A binder for this site on a DUF7455 domain-containing protein from Actinomycetes has to meet three kinds of chemistry at once. The surface includes a loop rich in acidic and basic side chains, strands where greasy residues sit beside small or polar ones, and a helical stretch that mixes charges with hydrophobic groups. Covering nonpolar surface is generally favorable, but any polar group buried along with it loses water and needs a new partner.

Target sequence: MNSTLTPPPETVAPPAADERCDRCNAAGKLRITLVSGSELVFCGHHANKYAEDLVKITERFATEPDFSWRGADLMAN

Starting binder, a 122-residue nanobody (VHH): QVQLQESGGGLVQPGGSLRLSCAASGFTGSALVSSWVRQAPGEGREWVSSINAITGRIYYDDSVKGRFTIARDNVKNTLYLLMDSLKSDDTAVYYCTTQQDFGRDHIGREVWGQGTQVTVSS

The two are predicted to dock like this:
């Protein structure tokens, strides 16, 4: 089974069960897509810690269903 | 601020190989993800491959899997794209990009190089 590939730009899936935070390798809770098409995955801690910075670079995002990302609130404003 | 410069592009016949390099200068110590993106004439930009600087995880677009290899030399601060089995569809300007880590005084946007032309033609 190959690793999960980058989804299309207009759709972003939540992190898969085996995907890890790109900052610390803990379980992923947030996936973001950058303008380049590159993706980053973050655990809940880093997703919220960096939320203000992440909203500046995020083209699209998806979260695990049980995770409330502070960045979503920042983007809504 | 980091600056990126690509090199290694050129004209090659189908089936040939090229190695692209992306040298980073300036503030380079906190890259989070580094990527190759390409753009053919009249087309939008197409993501090609990425490497996570912390975990080492590597990702490829399906169209280049098995033919392209991304690598990073941490001593030289240089990102590589080794391209084998090149096809005419690979003709494009290739850009490297870097997303820096999110510390105090960090960069909130991706940094892009100027691009290097790859032409695959018989």
């Amino acid at each position: 089974m190959n690793s999960t590939l980058t989804p299309p730009p207009e759709t972003v899936a939540p992190p898969a069960a085996d995907e890890r935070c790109d900052r610390c390798n803990a379980a992923g809770k947030l996936r973001i897509t950058l303008v380049s098409g590159s993706e980053l995955v973050f655990c809940g801690h880093h997703a919220n810690k960096y939320a203000e910075d992440l909203v500046k670079i995020t083209e699209r995002f998806a979260t695990e269903p049980d995770f409330s990302w502070r960045g979503a609130d920042l983007m809504a404003n | 601020q980091v600056q990126l410069q690509e090199s290694g592009g050129g004209l090659v016949q189908p089936g040939g190989s090229l190695r692209l390099s992306c040298a980073a200068s300036g503030f380079t110590g906190s890259a989070l993800v580094s990527s190759w993106v390409r753009q053919a004439p009249g087309e939008g930009r197409e993501w090609v491959s990425s490497i996570n600087a912390i975990t080492g995880r590597i990702y490829y677009d399906d169209s280049v899997k098995g033919r392209f290899t991304i690598a990073r030399d941490n001593v030289k601060n240089t990102l590589y794209l080794l391209m084998d089995s090149l096809k005419s569809d690979d003709t494009a300007v290739y850009y490297c990009t870097t997303q820096q880590d999110f510390g105090r005084d960090h960069i909130g946007r991706e940094v892009w190089g100027q691009g290097t032309q790859v032409t695959v033609s018989s």

All structures and binding outcomes here are computed predictions, not measurements. Numbering runs sequentially along each chain and follows no antibody scheme. Each round makes a substitution in the parent, meaning the best design so far, and is compared with it.

## Round 1: S50L

S50L is expected to weaken binding. In the parent, Ser50 of CDR2 hydrogen-bonds to target Ser38, on a strand. Leucine is bulkier and has no hydroxyl, so it may fit poorly there. The variant cannot be placed reliably on the target, however, and its contacts are unknown. Ser50 stays.

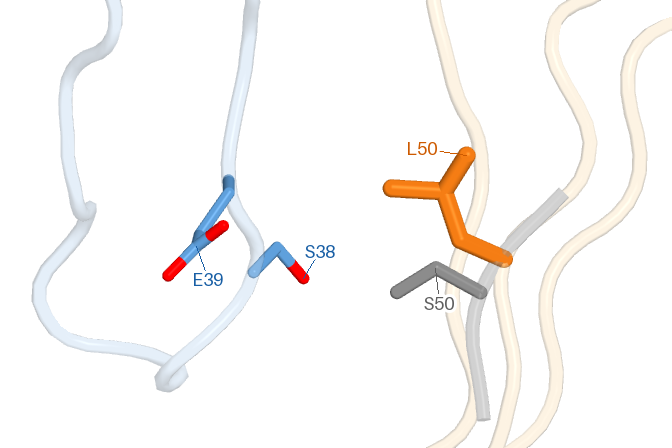
S50L near target Ser38 and Glu39, with the old side chain in gray, the new one in orange and target residues in blue. Each close-up shows one of several predicted models, with close polar atoms joined by dashes; some don't hold up in repeat predictions, and the text doesn't count them.

## Round 2: E110V

What E110V does to predicted binding, relative to the parent, is reduce it. Glu110 in CDR3 lies against target Leu34 and hydrogen-bonds to both the side chain and backbone of target Ser36. A short, branched valine probably cannot span that region, although the modelled complex is too uncertain to confirm this. Glu110 stays.

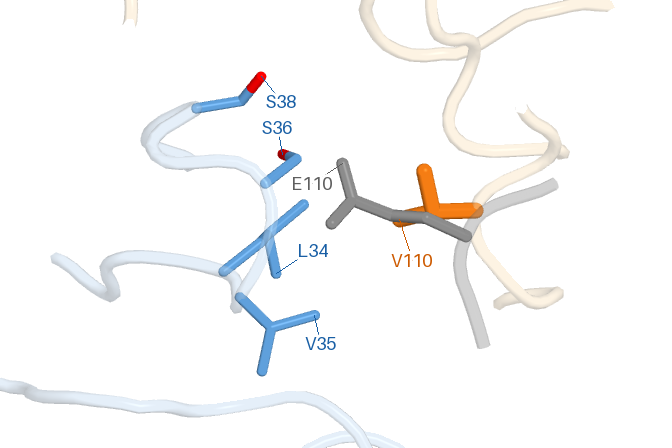
E110V beside target Leu34, Val35, Ser36 and Ser38.

## Round 3: E110M

The E110M variant is predicted to bind about as well as the parent. Methionine gives up glutamate's hydrogen bonds but still rests against target Leu34 and Ser36. This suggests that reach matters more than charge here, with a long nonpolar side chain making up for the polar contacts. The parent is unchanged.

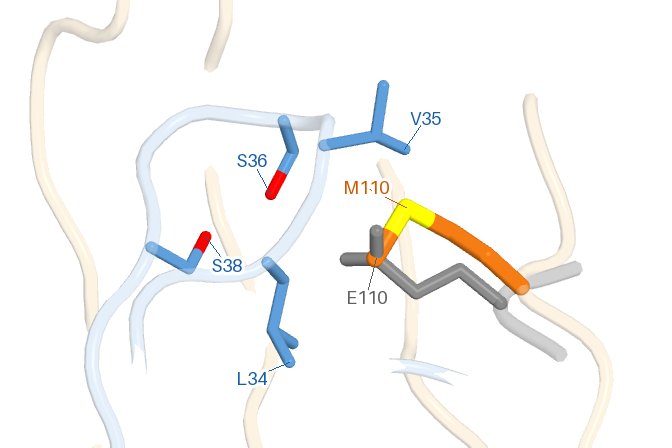
E110M with target Leu34, Val35, Ser36 and Ser38.

## Round 4: R57N

Seemingly, the R57N variant's computed affinity is about the same as the parent's. Arg57 in CDR2 only grazes target Arg20, another positive residue, and asparagine finds no lasting partner. There appears to be little to lose or gain in this exchange, and Arg57 remains.

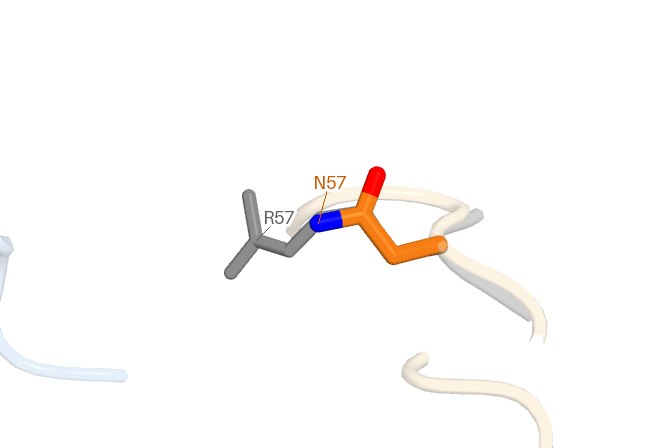
R57N, with the old binder laid onto the new pose and no target residue close enough to draw.

## Round 5: Q99I

When you put Q99I into the binder, predicted affinity rises. Both glutamine and isoleucine at this CDR3 position touch target Leu34, but a hydrocarbon probably suits that leucine better than a polar amide does. Elsewhere, binder Asp105 gains contact with target Lys49, while binder Glu110 loses its packing against Leu34. Q99I is carried forward.

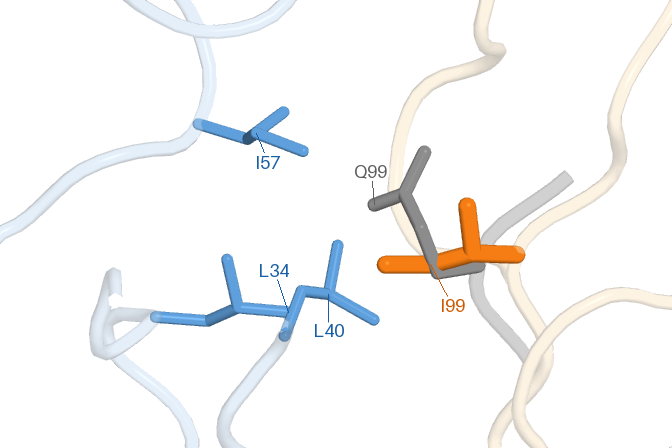
Q99I among target Leu34, Leu40 and Ile57.

## Round 6: H106N

Built from the new parent, the H106N variant is predicted to be the weaker binder. His106 in CDR3 hydrogen-bonds to Asp53 on the target's helix, whereas the shorter asparagine hardly reaches it. Binder Asp105 also stops packing against target Lys49, though binder Glu110 regains target Leu34. A looser hold on the helix may explain the decline. His106 stays.

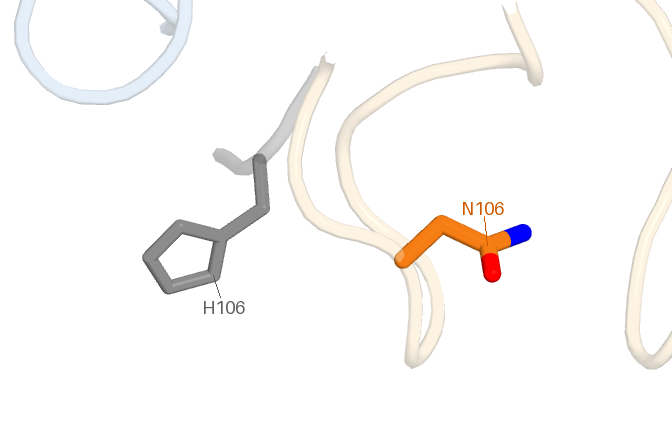
H106N, with the old binder superimposed on the new pose and no target residue near enough to show.

## Round 7: N52H

N52H is expected to improve binding greatly. Asn52 in CDR2 hydrogen-bonds to Asp22 in the target's charged loop, and histidine keeps that bond while also packing against the aspartate.

Its neighbors adjust too. Binder Ile54 now meets target Asp22, binder Thr55 meets target Arg20, and binder Arg57 leaves Arg20 to hydrogen-bond with the backbone of target Asp18. The imidazole ring offers both a polar group and a flat face, which plausibly seats CDR2 better along the loop. N52H joins Q99I in the parent.

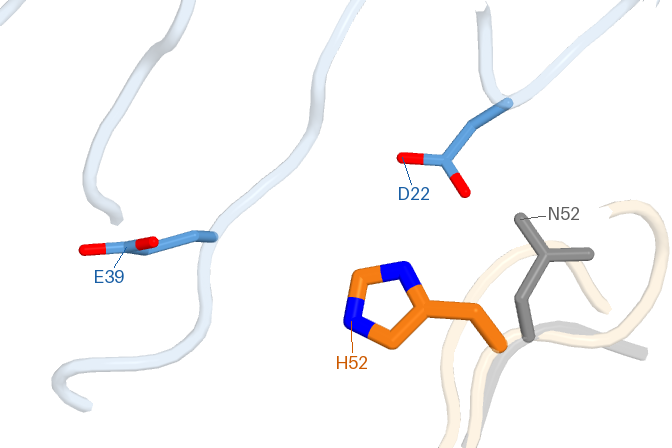
N52H next to target Asp22 and Glu39.

## Round 8: R57K

What R57K does to modelled binding is essentially nothing. Binder Arg57 now makes a salt bridge with target Asp18 as well as the bond to its backbone. Lysine keeps the charge but holds no steady contact, while binder Arg109 gains a hydrogen bond to the backbone of target Lys56. Either that compensates, or the Asp18 contacts contribute little. The parent keeps arginine.

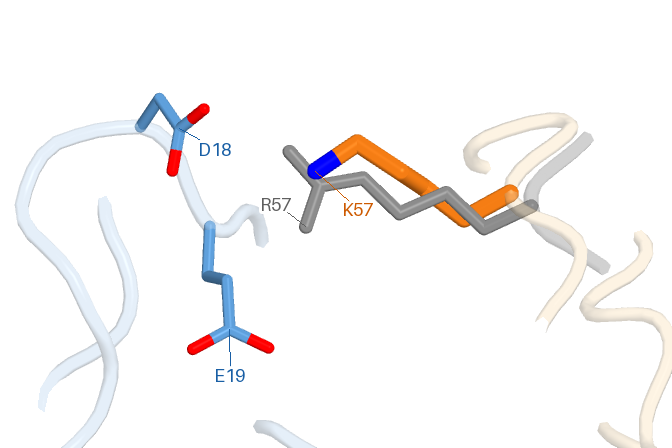
R57K near target Asp18 and Glu19.

## Round 9: I107H

The I107H variant is predicted to bind the target worse. Ile107 in CDR3 nestles against target Phe42 and Tyr50, and its backbone hydrogen-bonds to target Asp53. Histidine merely brushes Asp53, and the links from binder Asp105 to target Lys49 and from binder His106 to Asp53 disappear.

Binder Phe102 takes up the aromatic contacts and binder Ile99 reaches target Leu40, without rescuing the variant. The aromatic patch seems to prefer a nonpolar partner at position 107. Ile107 stays.

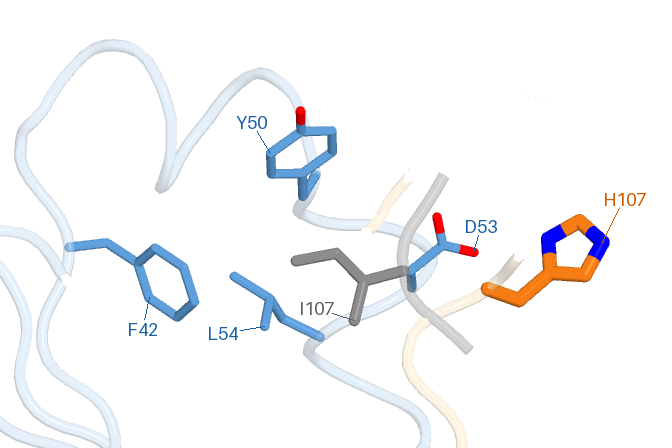
I107H with target Phe42, Tyr50, Asp53 and Leu54.

## Round 10: E110V

Seemingly, the E110V variant's predicted affinity is far lower than the current parent's. This time the contacts can be read. Valine gives up glutamate's packing with target Leu34 and its hydrogen bond to target Ser36, and leans on target Ile57 instead. Binder Ile99 also gains target Leu40. Since methionine is tolerated in round 3, lost reach is a likelier cause than lost charge. Glu110 is retained.

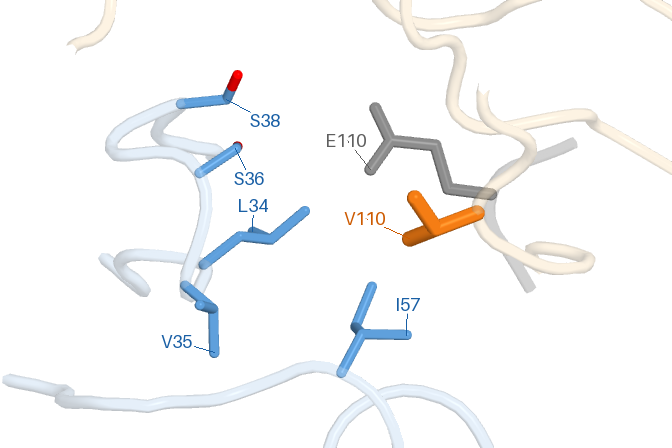
E110V amid target Leu34, Val35, Ser36, Ser38 and Ile57.

## Round 11: R109P

When you put R109P into the binder, computed affinity holds. Arginine and proline at this CDR3 position both just skim target Ile57, and binder Ile107 trades target Phe42 for target Leu54. Proline restricts the backbone, but the loop apparently accommodates it. The substitution is not carried forward.

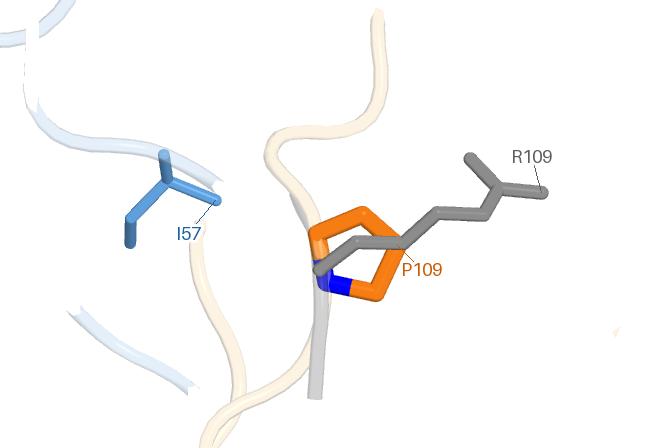
R109P beside target Ile57.

## Round 12: G108F

Built from the same parent, the G108F variant is modelled as neither stronger nor weaker. Gly108 in CDR3 scarcely meets target Ile57, whereas phenylalanine spreads over target Phe42, Tyr50, Asp53 and Leu54. Binder Ile99 adds target Leu40.

Against this, binder Asp105 loses its packing and salt bridge with target Lys49, and binder His106 loses its bond to Asp53. The new packing may simply offset the interactions it displaces. Gly108 remains.

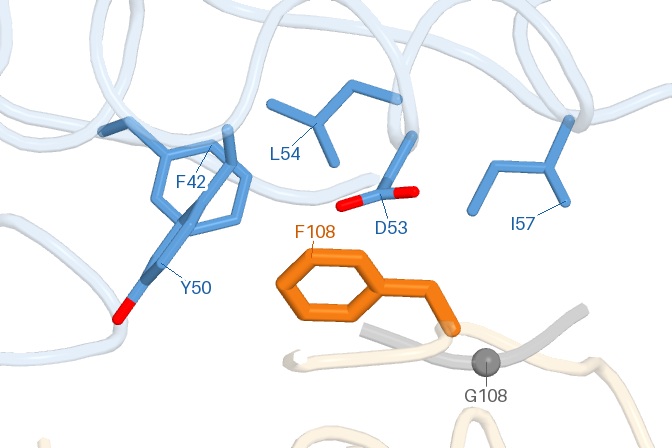
G108F with target Phe42, Tyr50, Asp53, Leu54 and Ile57.

## Round 13: I54W

I54W is expected to weaken binding. Ile54 in CDR2 rests on target Asp22 and Arg23, and the much larger tryptophan touches the same residues. Binder Arg57 loses its hydrogen bond to the backbone of target Asp18, but that loss is tolerated in round 8, so the contacts do not fully explain the result. The indole may be awkwardly large for this loop. Ile54 stays.

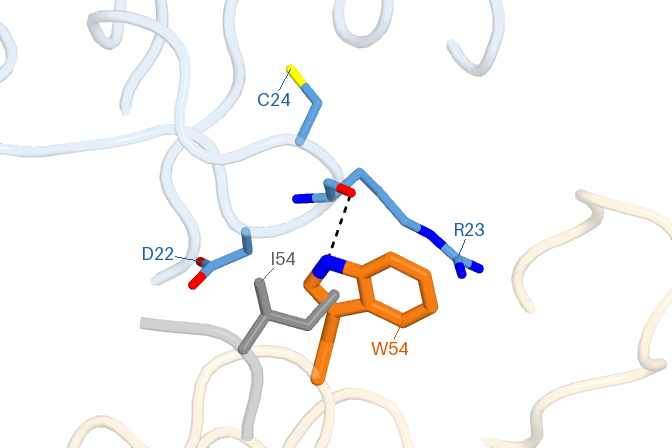
I54W near target Asp22, Arg23 and Cys24.

## Round 14: I99V

What I99V does to predicted binding is improve it. Valine is one carbon smaller than isoleucine, and its contact shifts from target Leu34 to target Leu40. Further along CDR3, Ile107 exchanges target Phe42 for target Leu54, and Arg109 settles against target Lys56.

With valine ahead of isoleucine and isoleucine ahead of glutamine, this position appears to favor a compact hydrophobic group, perhaps because it leaves the loop room to settle. Val99 enters the parent alongside His52.

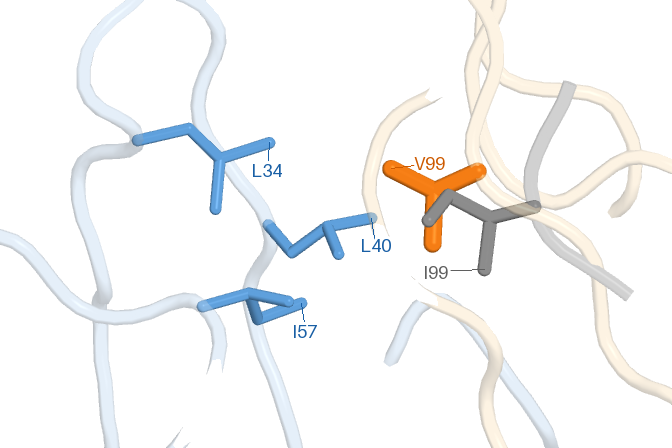
I99V among target Leu34, Leu40 and Ile57.

## Round 15: H52N

The H52N variant is predicted to bind far worse. Asparagine still hydrogen-bonds to target Asp22 but lacks the ring's packing. Binder Ile54 loses Asp22, binder Thr55 slips from target Arg20 to Asp22, and binder Arg57 loses its salt bridge with target Asp18.

New contacts from binder Leu32 and Val37 to target Leu40 and Ser36, respectively, do not make up the difference. As in round 7, histidine seems to supply a fit that the hydrogen bond alone cannot. His52 stays.

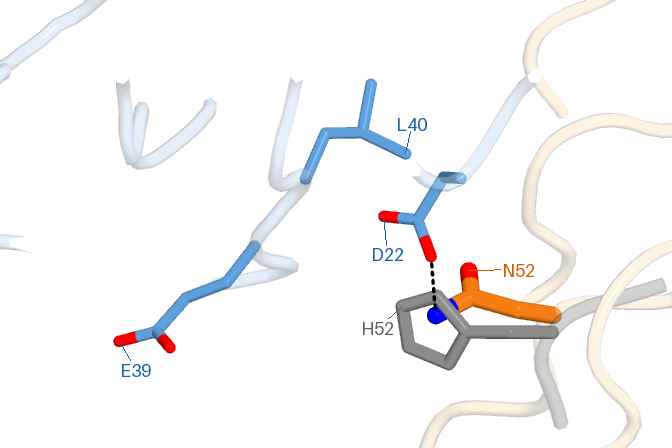
H52N with target Asp22, Glu39 and Leu40.

## Round 16: T97A

Seemingly, the T97A variant's computed affinity is lower than the parent's. Thr97, at the base of CDR3, only lightly touches target Ser38, and alanine has no stable contact.

Binder Val37 and Glu110 gain contacts with target Ser36, as does binder Trp47 with Ser38. Meanwhile, binder Val99 loses target Leu40, binder Asp105 loses target Tyr50, and binder Arg57 loses its salt bridge. Threonine may support the loop's shape, since its own contact explains little. It is retained.

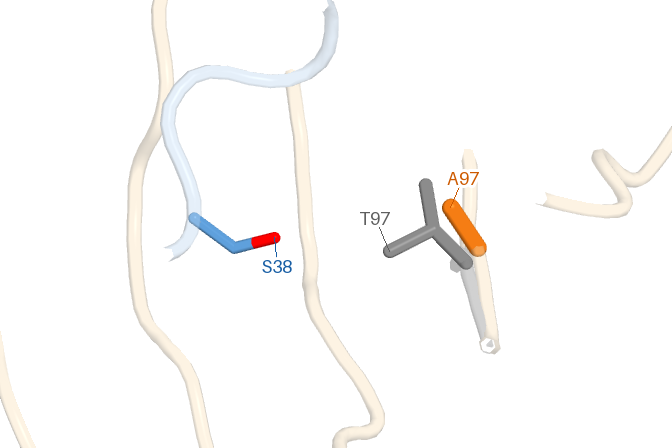
T97A beside target Ser38.

## Round 17: R109P

When you put R109P into the current parent, predicted affinity again holds. Binder Arg109 now lies against target Lys56 and Ile57 and hydrogen-bonds to the Lys56 backbone, while proline keeps only a glancing touch on Ile57. Binder Arg57's salt bridge and binder Val99's contact with target Leu40 also vanish. The contacts do not explain why these losses cost so little. The parent is unchanged.

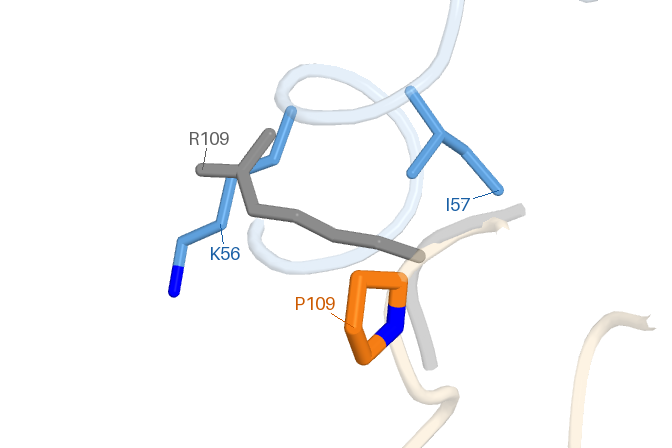
R109P near target Lys56 and Ile57.

## Round 18: E110D

Built from the parent, the E110D variant is expected to be the weaker binder. Aspartate keeps the charge but is one methylene shorter. It loses target Leu34 and Ser36 and only grazes target Val35 and Ile57. Binder Val37 picks up Ser36, while binder Arg57 and Val99 lose the same contacts as in round 17. Together with valine and methionine, aspartate points to length as the main requirement. Glu110 stays.

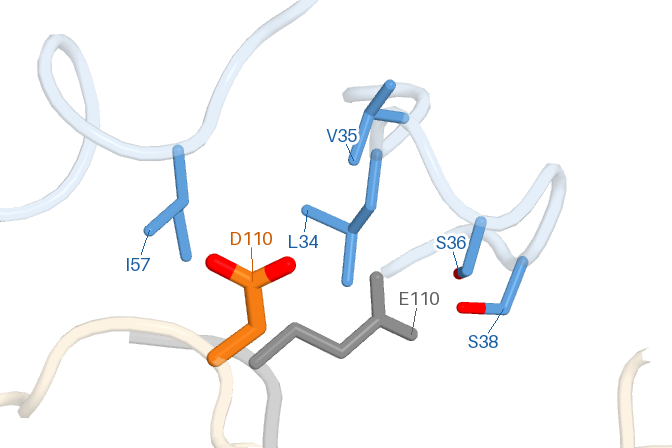
E110D amid target Leu34, Val35, Ser36, Ser38 and Ile57.

## Round 19: S50I

S50I is expected to weaken binding sharply. In this parent, binder Ser50 makes only marginal contact with target Ser38. Isoleucine presses against that serine, and binder Arg109 loses its packing with target Lys56. Leucine also fares badly here, so a bulky hydrocarbon probably crowds the strand or covers a hydroxyl that it cannot satisfy. Ser50 is kept.

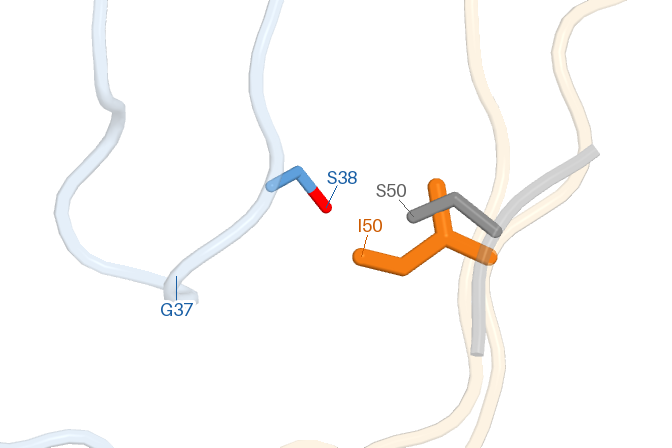
S50I next to target Gly37 and Ser38.

## What this target wants

The best design overall carries N52H+Q99V relative to the start. It is predicted to bind far better, and its interface is modelled with confidence.

Its sequence: QVQLQESGGGLVQPGGSLRLSCAASGFTGSALVSSWVRQAPGEGREWVSSIHAITGRIYYDDSVKGRFTIARDNVKNTLYLLMDSLKSDDTAVYYCTTVQDFGRDHIGREVWGQGTQVTVSS

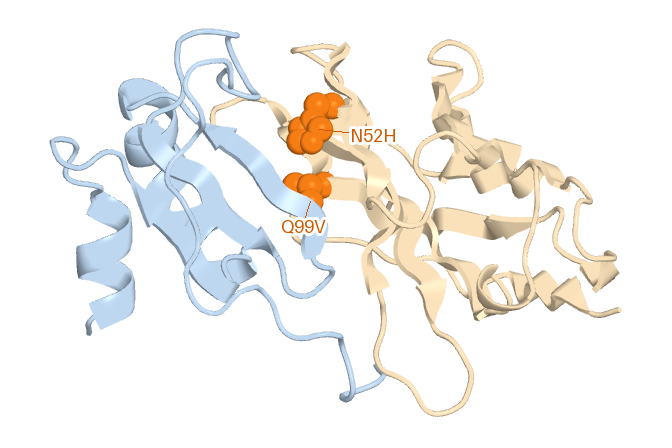
The whole final complex, with the target in pale blue, the binder in pale orange and side chains that differ from the start as orange spheres.

At the charged loop, the predictions strongly favor histidine at binder position 52, where it both hydrogen-bonds to and packs against target Asp22. Beside it, isoleucine suits position 54 better than tryptophan. Over the strands, they favor a compact hydrophobic residue at binder position 99, a small serine at 50 and threonine at 97. Binder position 110 calls for a side chain long enough to reach target Leu34 and Ser36, such as glutamate or, in the starting design, methionine.

Along the helix, the predictions favor nonpolar Ile107 on the binder, against target Tyr50 and Leu54. They also prefer histidine to asparagine at 106, although its bond to target Asp53 is not among the best design's contacts. Binder positions 57, 108 and 109 tolerate the substitutions tried without benefiting from them.

The predictions argue against bulky hydrocarbons at binder position 50, asparagine at 52, short side chains at 110, and the polar residues tried at 99 and 107. They also caution against adding contact for its own sake, because a side chain that covers more of this target can displace its neighbors' interactions and leave modelled binding no better.